# Fitting a minibinder to a Klebsiella acetyltransferase

This site on a Klebsiella GCN5-related N-acetyltransferase mixes aromatic rings with acidic side chains and exposed backbone. A binder must cover nonpolar surface while compensating the polar groups that it removes from water.

Target sequence: MRIRPGRASDYPRLRQLFLDARLASWTWLNGDQWRLEDFDAVVQDEQLWVAECGDVLAGFASVWVIDNFLHNLFVDPQWQGKGVGSLLLEQVQRSFKRSGTLKCLSRNENALRFYQHHGWKLEAQGASPDGDYWLMRYTQP

Starting 82-residue minibinder: MSKRLLEEVEVNGKPVKIFQNANIVWYLDIPPGATKEEVREIARKVARRLGLDEPPLEIKIRQKLPEEGWSVKLVKGAYPNA

In silico complex, binder last:
Amino acid sequence: MRIRPGRASDYPRLRQLFLDARLASWTWLNGDQWRLEDFDAVVQDEQLWVAECGDVLAGFASVWVIDNFLHNLFVDPQWQGKGVGSLLLEQVQRSFKRSGTLKCLSRNENALRFYQHHGWKLEAQGASPDGDYWLMRYTQP
Amino acid sequence: MSKRLLEEVEVNGKPVKIFQNANIVWYLDIPPGATKEEVREIARKVARRLGLDEPPLEIKIRQKLPEEGWSVKLVKGAYPNA
């Protein structure tokens, strides 16, 4: 499993991955409006990392670098539980000069534990149309 | 990826162009002369105008070259999930 910068040739697979991962993991949200082309717009102007094993793309992360904000981290459902998310997250953490942030829905307890295990701390709560969330921060040691 | 001009409106005395890039993604073009704080206020008002609940899901602000102004990206419903 290798983490590398994403590129345009990855987009056909990443579009499907983004749609499938959201549908499989966010069952409490109404996904009727989600489209394959959402991926392109969502990652536009963001730094893109992909997890690859041979010809397979197992996951991706995207970062709004201006604010060191981890915007997206998604793993293909068939690759979950194999450390792909950890490799992607560790790459993102290395890219921060001092600190970075993310938002995680409060109801997503597995993701909260995952981020806390990797050294992210709860900083503040907020509300959104998709539910309450935690703002979390990672600070370099 | 197709940007569609949704509307052009005056917000806080600034002409703002509002684009929709996807069902869940919008961009705002805001002219030069505004501070980052003023740009954030404009973005919040545009989010309310678009029918997004408050606060907006995600507001990302980028200052272009000084003569080019600001680009603001609004994204609905996409938080990290490991």

All structures and binding effects here are computed, with no experimental measurement behind them. Each substitution is made in the binder and judged against the parent sequence, the best design so far. Residues belong to the binder unless assigned to the target.

## Trial 1

Q: What does p.Lys60Arg, in strand 4, do to binding?

A: It is predicted to improve binding and joins the parent sequence. Arginine keeps lysine's packing against target Trp64 and Phe69, loses contact with target His71, and forms a salt bridge with target Asp67. That pairing may accommodate the positive charge better, despite the proximity of target Lys103.

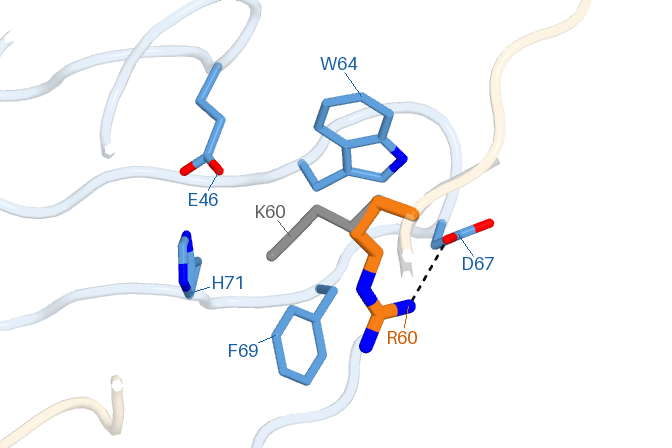
The p.Lys60Arg site, with the old side chain gray, the new one orange, and target residues including Trp64, Asp67 and Phe69 blue. Throughout, dashed lines are the polar contacts of just the one model drawn; the text follows the consensus of the predictions, so the two can differ.

## Trial 2

Q: How does p.Pro80Glu fare in the C-terminal loop?

A: The calculation strongly disfavors it. Proline nestles against target Leu70, His71, Asn72 and Leu73, whereas the variant cannot be placed reliably. A flexible, charged residue probably suits this niche less than a rigid, nonpolar ring.

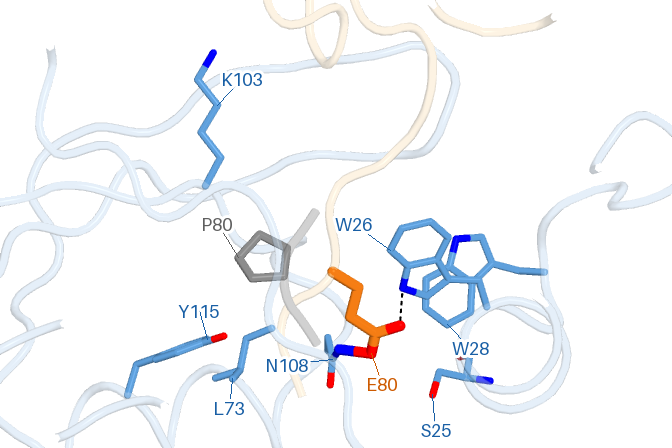
The p.Pro80Glu site with target Trp26, Leu73 and Tyr115.

## Trial 3

Q: What follows from p.Tyr27Asn in strand 3?

A: The variant is predicted to bind far worse. Tyrosine lies against target Gln44, hydrogen bonding to its backbone and to target Asp45. Asparagine may be too short to do the same, though no dependable pose is available to check.

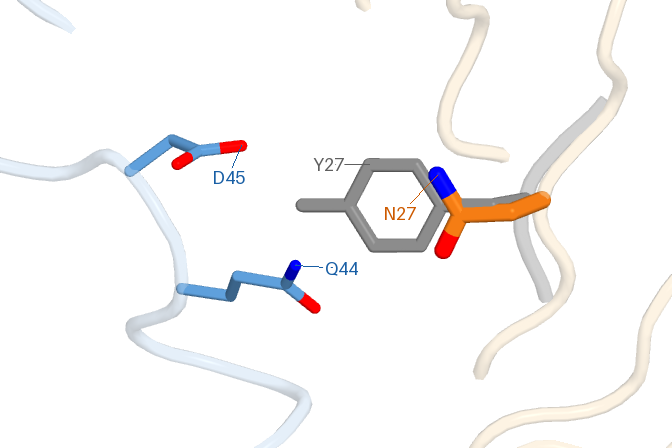
Target Gln44 and Asp45 beside p.Tyr27Asn.

## Trial 4

Q: Strand 2 receives p.Ala22Asp. What is the effect?

A: It is predicted to be highly deleterious. Alanine only grazes target Asp38 and Ala41. The variant's placement is uncertain, but repulsion between the new carboxylate and target Asp38 is a plausible cause.

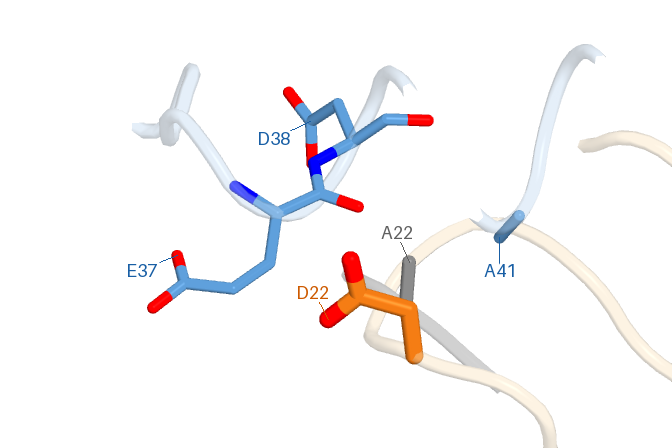
The p.Ala22Asp site with target Glu37, Asp38 and Ala41.

## Trial 5

Q: How does the loop substitution p.Pro56Ser fare?

A: It is predicted to improve binding greatly and is carried forward. Proline touches target Asp130, while serine rests against target Ser128. Tyr79 gains a hydrogen bond to target Ser128 and packing against target Asp130, Asp53 meets target Pro129, and Arg60 is no longer close to target Lys103. Releasing proline's backbone constraint may let the wider interface settle.

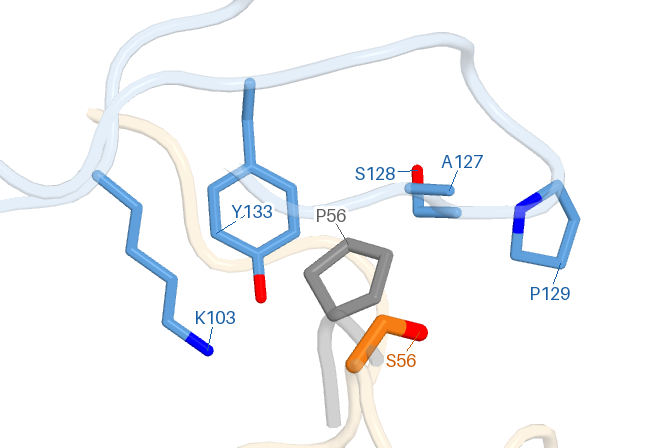
The p.Pro56Ser site with target Ser128 and Pro129, the old binder overlaid on the new pose.

## Trial 6

Q: What does p.Arg60Leu do in strand 4?

A: The variant is predicted to bind better and becomes the parent sequence. Leucine retains contact with target Trp64, giving up target Phe69 and the salt bridge to target Asp67. Elsewhere, Met1 reaches target Gln44. A compact hydrocarbon may cost less to bury here than even a paired charge.

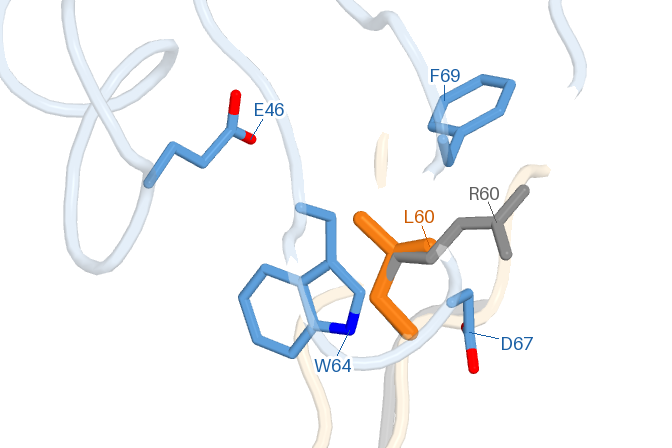
Target Trp64, Asp67 and Phe69 around p.Arg60Leu.

## Trial 7

Q: At the same position, how does p.Leu60Met compare?

A: It is predicted to impair binding. Methionine touches target Phe69 and His71 as well as Trp64, so the contacts alone do not explain the result. Ordering its more flexible chain may carry a cost.

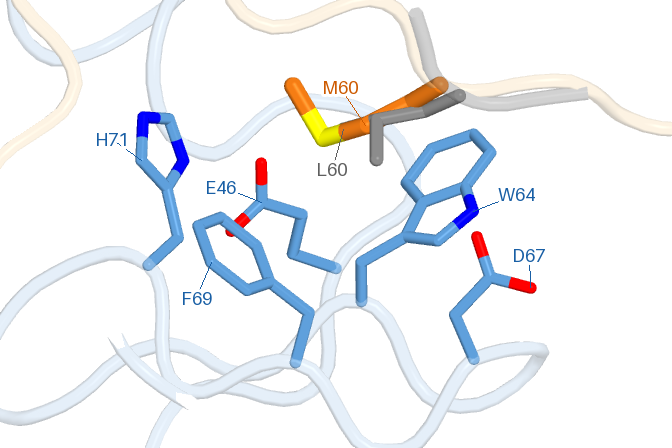
The p.Leu60Met site with target Trp64, Phe69 and His71.

## Trial 8

Q: What is the effect of p.Val25Thr in strand 3?

A: Much worse binding is predicted. Valine covers target Ala41 and Val42, while threonine keeps only the former. Ile24 also leaves target Val42, and Asn23 and Tyr27 lose hydrogen bonds to the target backbone. A hydroxyl on this nonpolar patch probably unsettles its neighbors.

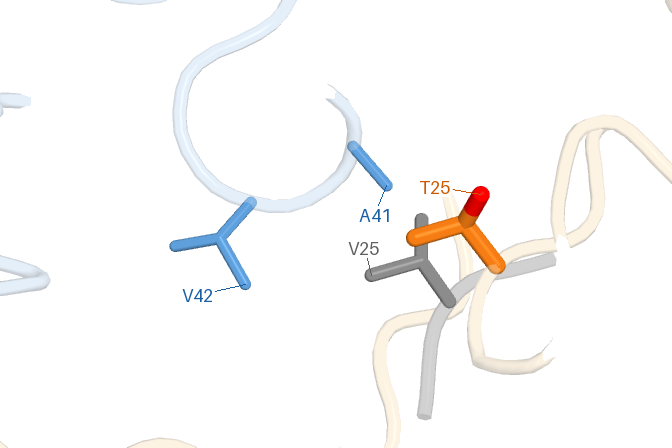
Target Ala41 and Val42 beside p.Val25Thr.

## Trial 9

Q: How does p.Asn23Thr fare in the loop before strand 3?

A: It is disfavored by the calculation. Threonine touches target Gln33 and hydrogen bonds to target Asp38, but asparagine's bond to the backbone of target Gln33 disappears. The new interactions apparently do not repay that loss.

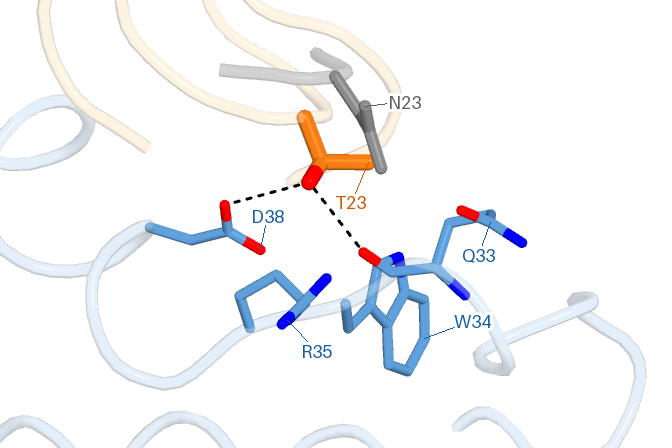
The p.Asn23Thr site with target Gln33 and Asp38.

## Trial 10

Q: Strand 5 receives p.Val75Ser. What follows?

A: The variant is predicted to bind worse. Packing against target His71 gives way to a hydrogen bond with it, and several loop contacts shift. Since that bond must compete with water, nonpolar contact may be worth more.

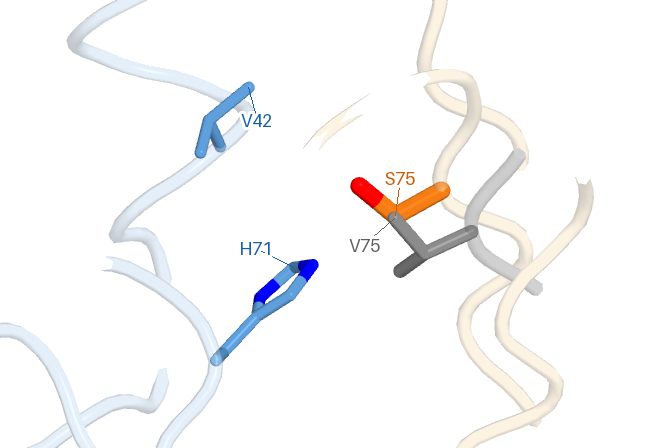
Target Val42 and His71 around p.Val75Ser.

## Trial 11

Q: What does p.Arg62Trp do in strand 4?

A: It is predicted to impair binding severely. Both residues lie against target Trp64 and Ile66, but tryptophan cannot form the salt bridge to target Asp45. Its bulk may also disturb Tyr27, which loses its bond to the backbone of target Gln44.

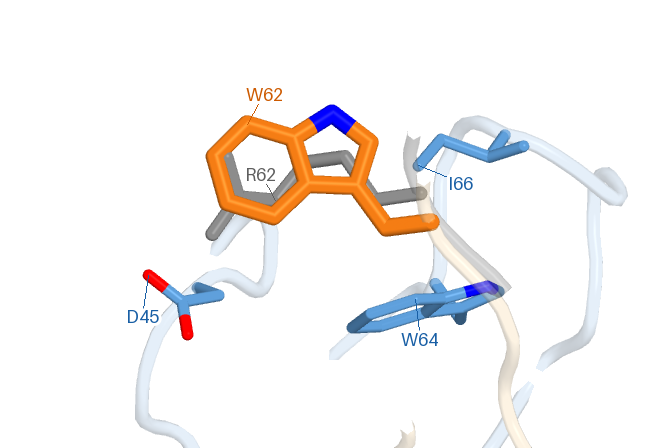
The p.Arg62Trp site with target Asp45, Trp64 and Ile66.

## Trial 12

Q: How does p.Ala78Gly fare in the C-terminal loop?

A: It is predicted to be deleterious. Alanine meets target Phe69, whereas glycine merely brushes target His71 and Lys103. Removing the methyl group probably costs packing and loosens the loop.

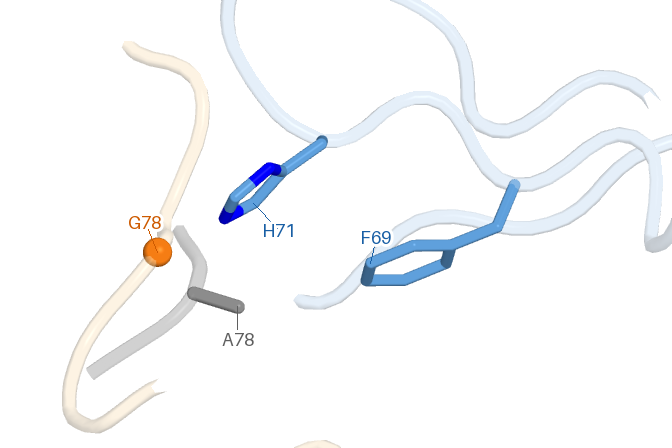
Target Phe69 and His71 beside p.Ala78Gly.

## Trial 13

Q: What is the effect of p.Met1Tyr at the N-terminus?

A: The calculation disfavors it. Methionine rests against target Asp40 and Gln44, while tyrosine moves to target Glu37 and distant loop contacts rearrange. The rigid ring may fit methionine's place poorly.

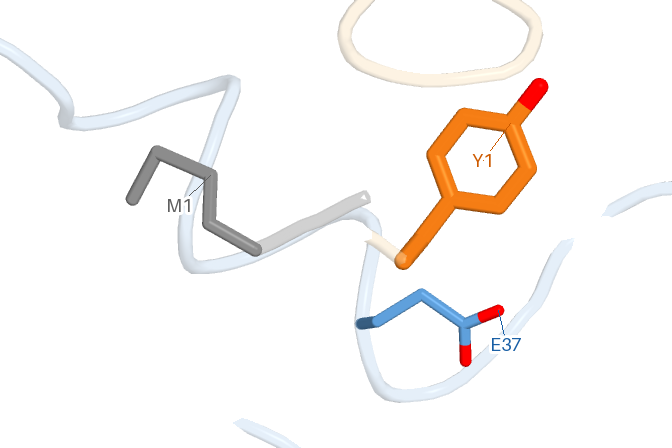
The p.Met1Tyr site with target Glu37, the old binder overlaid on the new pose.

## Trial 14

Q: How does p.Met1Arg compare with the parent sequence?

A: It is predicted to bind worse. Despite the acidic surface nearby, arginine finds no lasting partner to replace target Asp40 and Gln44. It may prefer to remain in water.

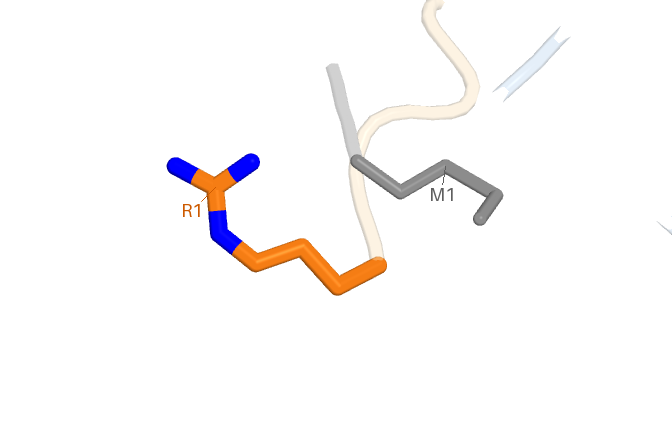
The p.Met1Arg site, with the old binder overlaid on the new pose and no target residue near enough to draw.

## Trial 15

Q: What follows from p.Arg62Lys in strand 4?

A: This substitution is predicted to impair binding. Lysine preserves the charge and the packing against target Trp64 and Ile66, yet loses the salt bridge to target Asp45. Arginine's reach and forked geometry appear to matter.

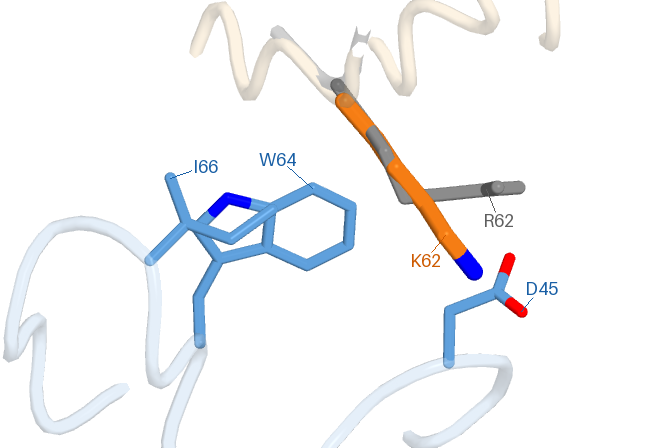
Target Asp45, Trp64 and Ile66 around p.Arg62Lys.

## Trial 16

Q: How does p.Val75Ile fare in strand 5?

A: Worse binding is predicted. Either residue touches target His71, while Leu60 gains target Phe69 and Met1 loses target Gln44. These contacts give no clear explanation, although the extra carbon may crowd the site.

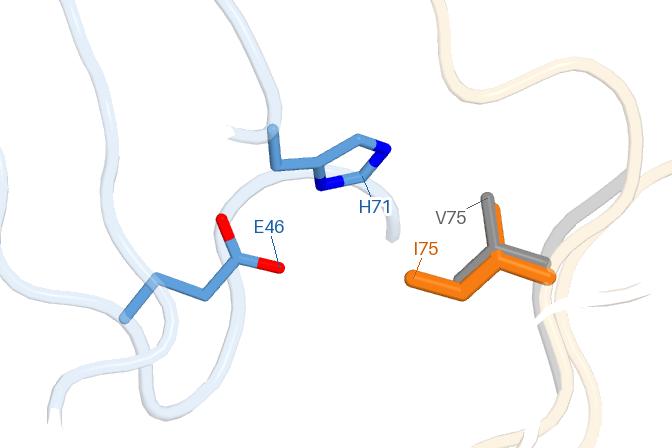
The p.Val75Ile site with target Glu46 and His71.

## Trial 17

Q: The C-terminal loop receives p.Tyr79Asp. What is the effect?

A: It is strongly disfavored by the calculation. Tyrosine spans target Trp26, Lys103, Leu105, Asp130 and Tyr133 and hydrogen bonds to target Ser128. Aspartate retains only target Trp26 and Leu105. Lost coverage and an acid near target Asp130 probably both contribute.

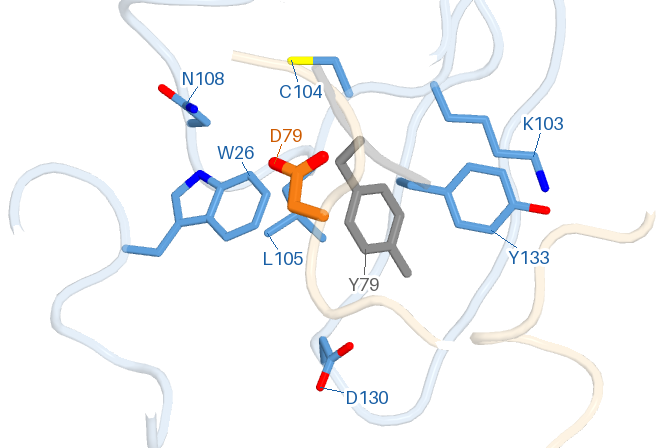
Target Trp26, Lys103, Leu105, Asp130 and Tyr133 around p.Tyr79Asp.

## Trial 18

Q: What does the loop substitution p.Ser56Asn do?

A: It is predicted to be highly deleterious. Asparagine keeps contact with target Ser128, adds target Pro129 and hydrogen bonds to target Asp130. However, Asp53 loses target Pro129, Ala78 loses target Phe69, and Met1 loses target Gln44. The larger residue may disrupt the arrangement that serine permits.

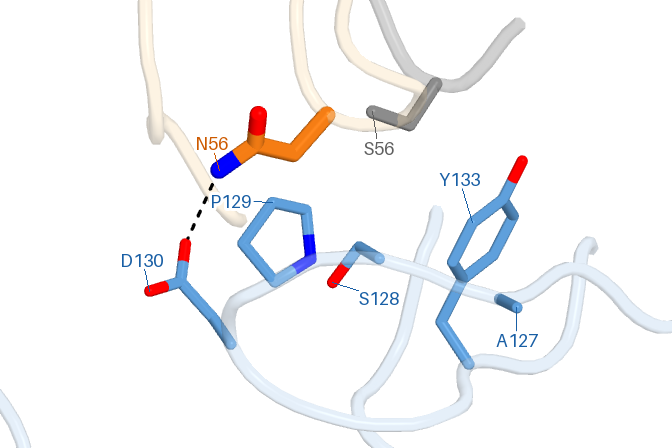
The p.Ser56Asn site with target Ser128, Pro129 and Asp130.

## The resulting design

The best design carries p.Pro56Ser and p.Lys60Leu, the latter reached through arginine. It is predicted to bind far better than the starting minibinder, with a confidently modelled interface.

Final sequence: MSKRLLEEVEVNGKPVKIFQNANIVWYLDIPPGATKEEVREIARKVARRLGLDEPSLEILIRQKLPEEGWSVKLVKGAYPNA

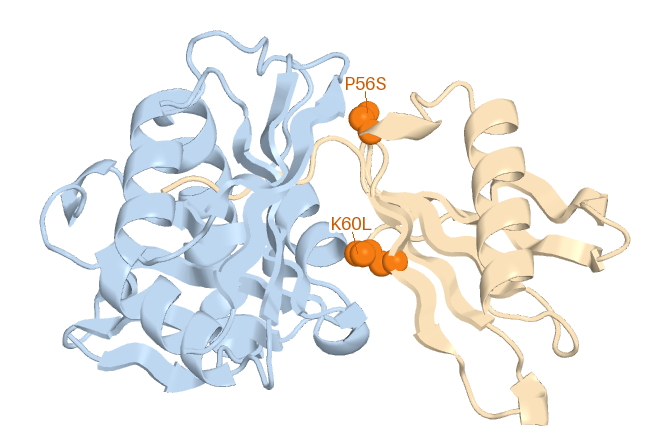
The final complex, with the target pale blue, the binder pale orange, and the side chains from p.Pro56Ser and p.Lys60Leu as orange spheres.

## What this target wants

Along the binder's strands, the predictions favor closely sized nonpolar residues: Val25 on target Ala41 and Val42, Leu60 on target Trp64, and Val75 on target His71. Beside them, Tyr27 and Arg62 supply polar groups long enough to reach target Asp45.

In the C-terminal loop, the predictions favor a methyl group at Ala78, a broad aromatic at Tyr79 and a rigid ring at Pro80. Elsewhere they prefer small Ser56, the amide of Asn23 and flexible Met1. Lys73 and Asn81 hydrogen bond to the target backbone in the model, but their importance is untested.

The calculations argue against acids at binder positions 22, 79 and 80, hydroxyls at 25 and 75, a short side chain at 27, and extra bulk at 56, 62 and 75. Additional contacts or a conserved charge do not by themselves ensure better predicted binding.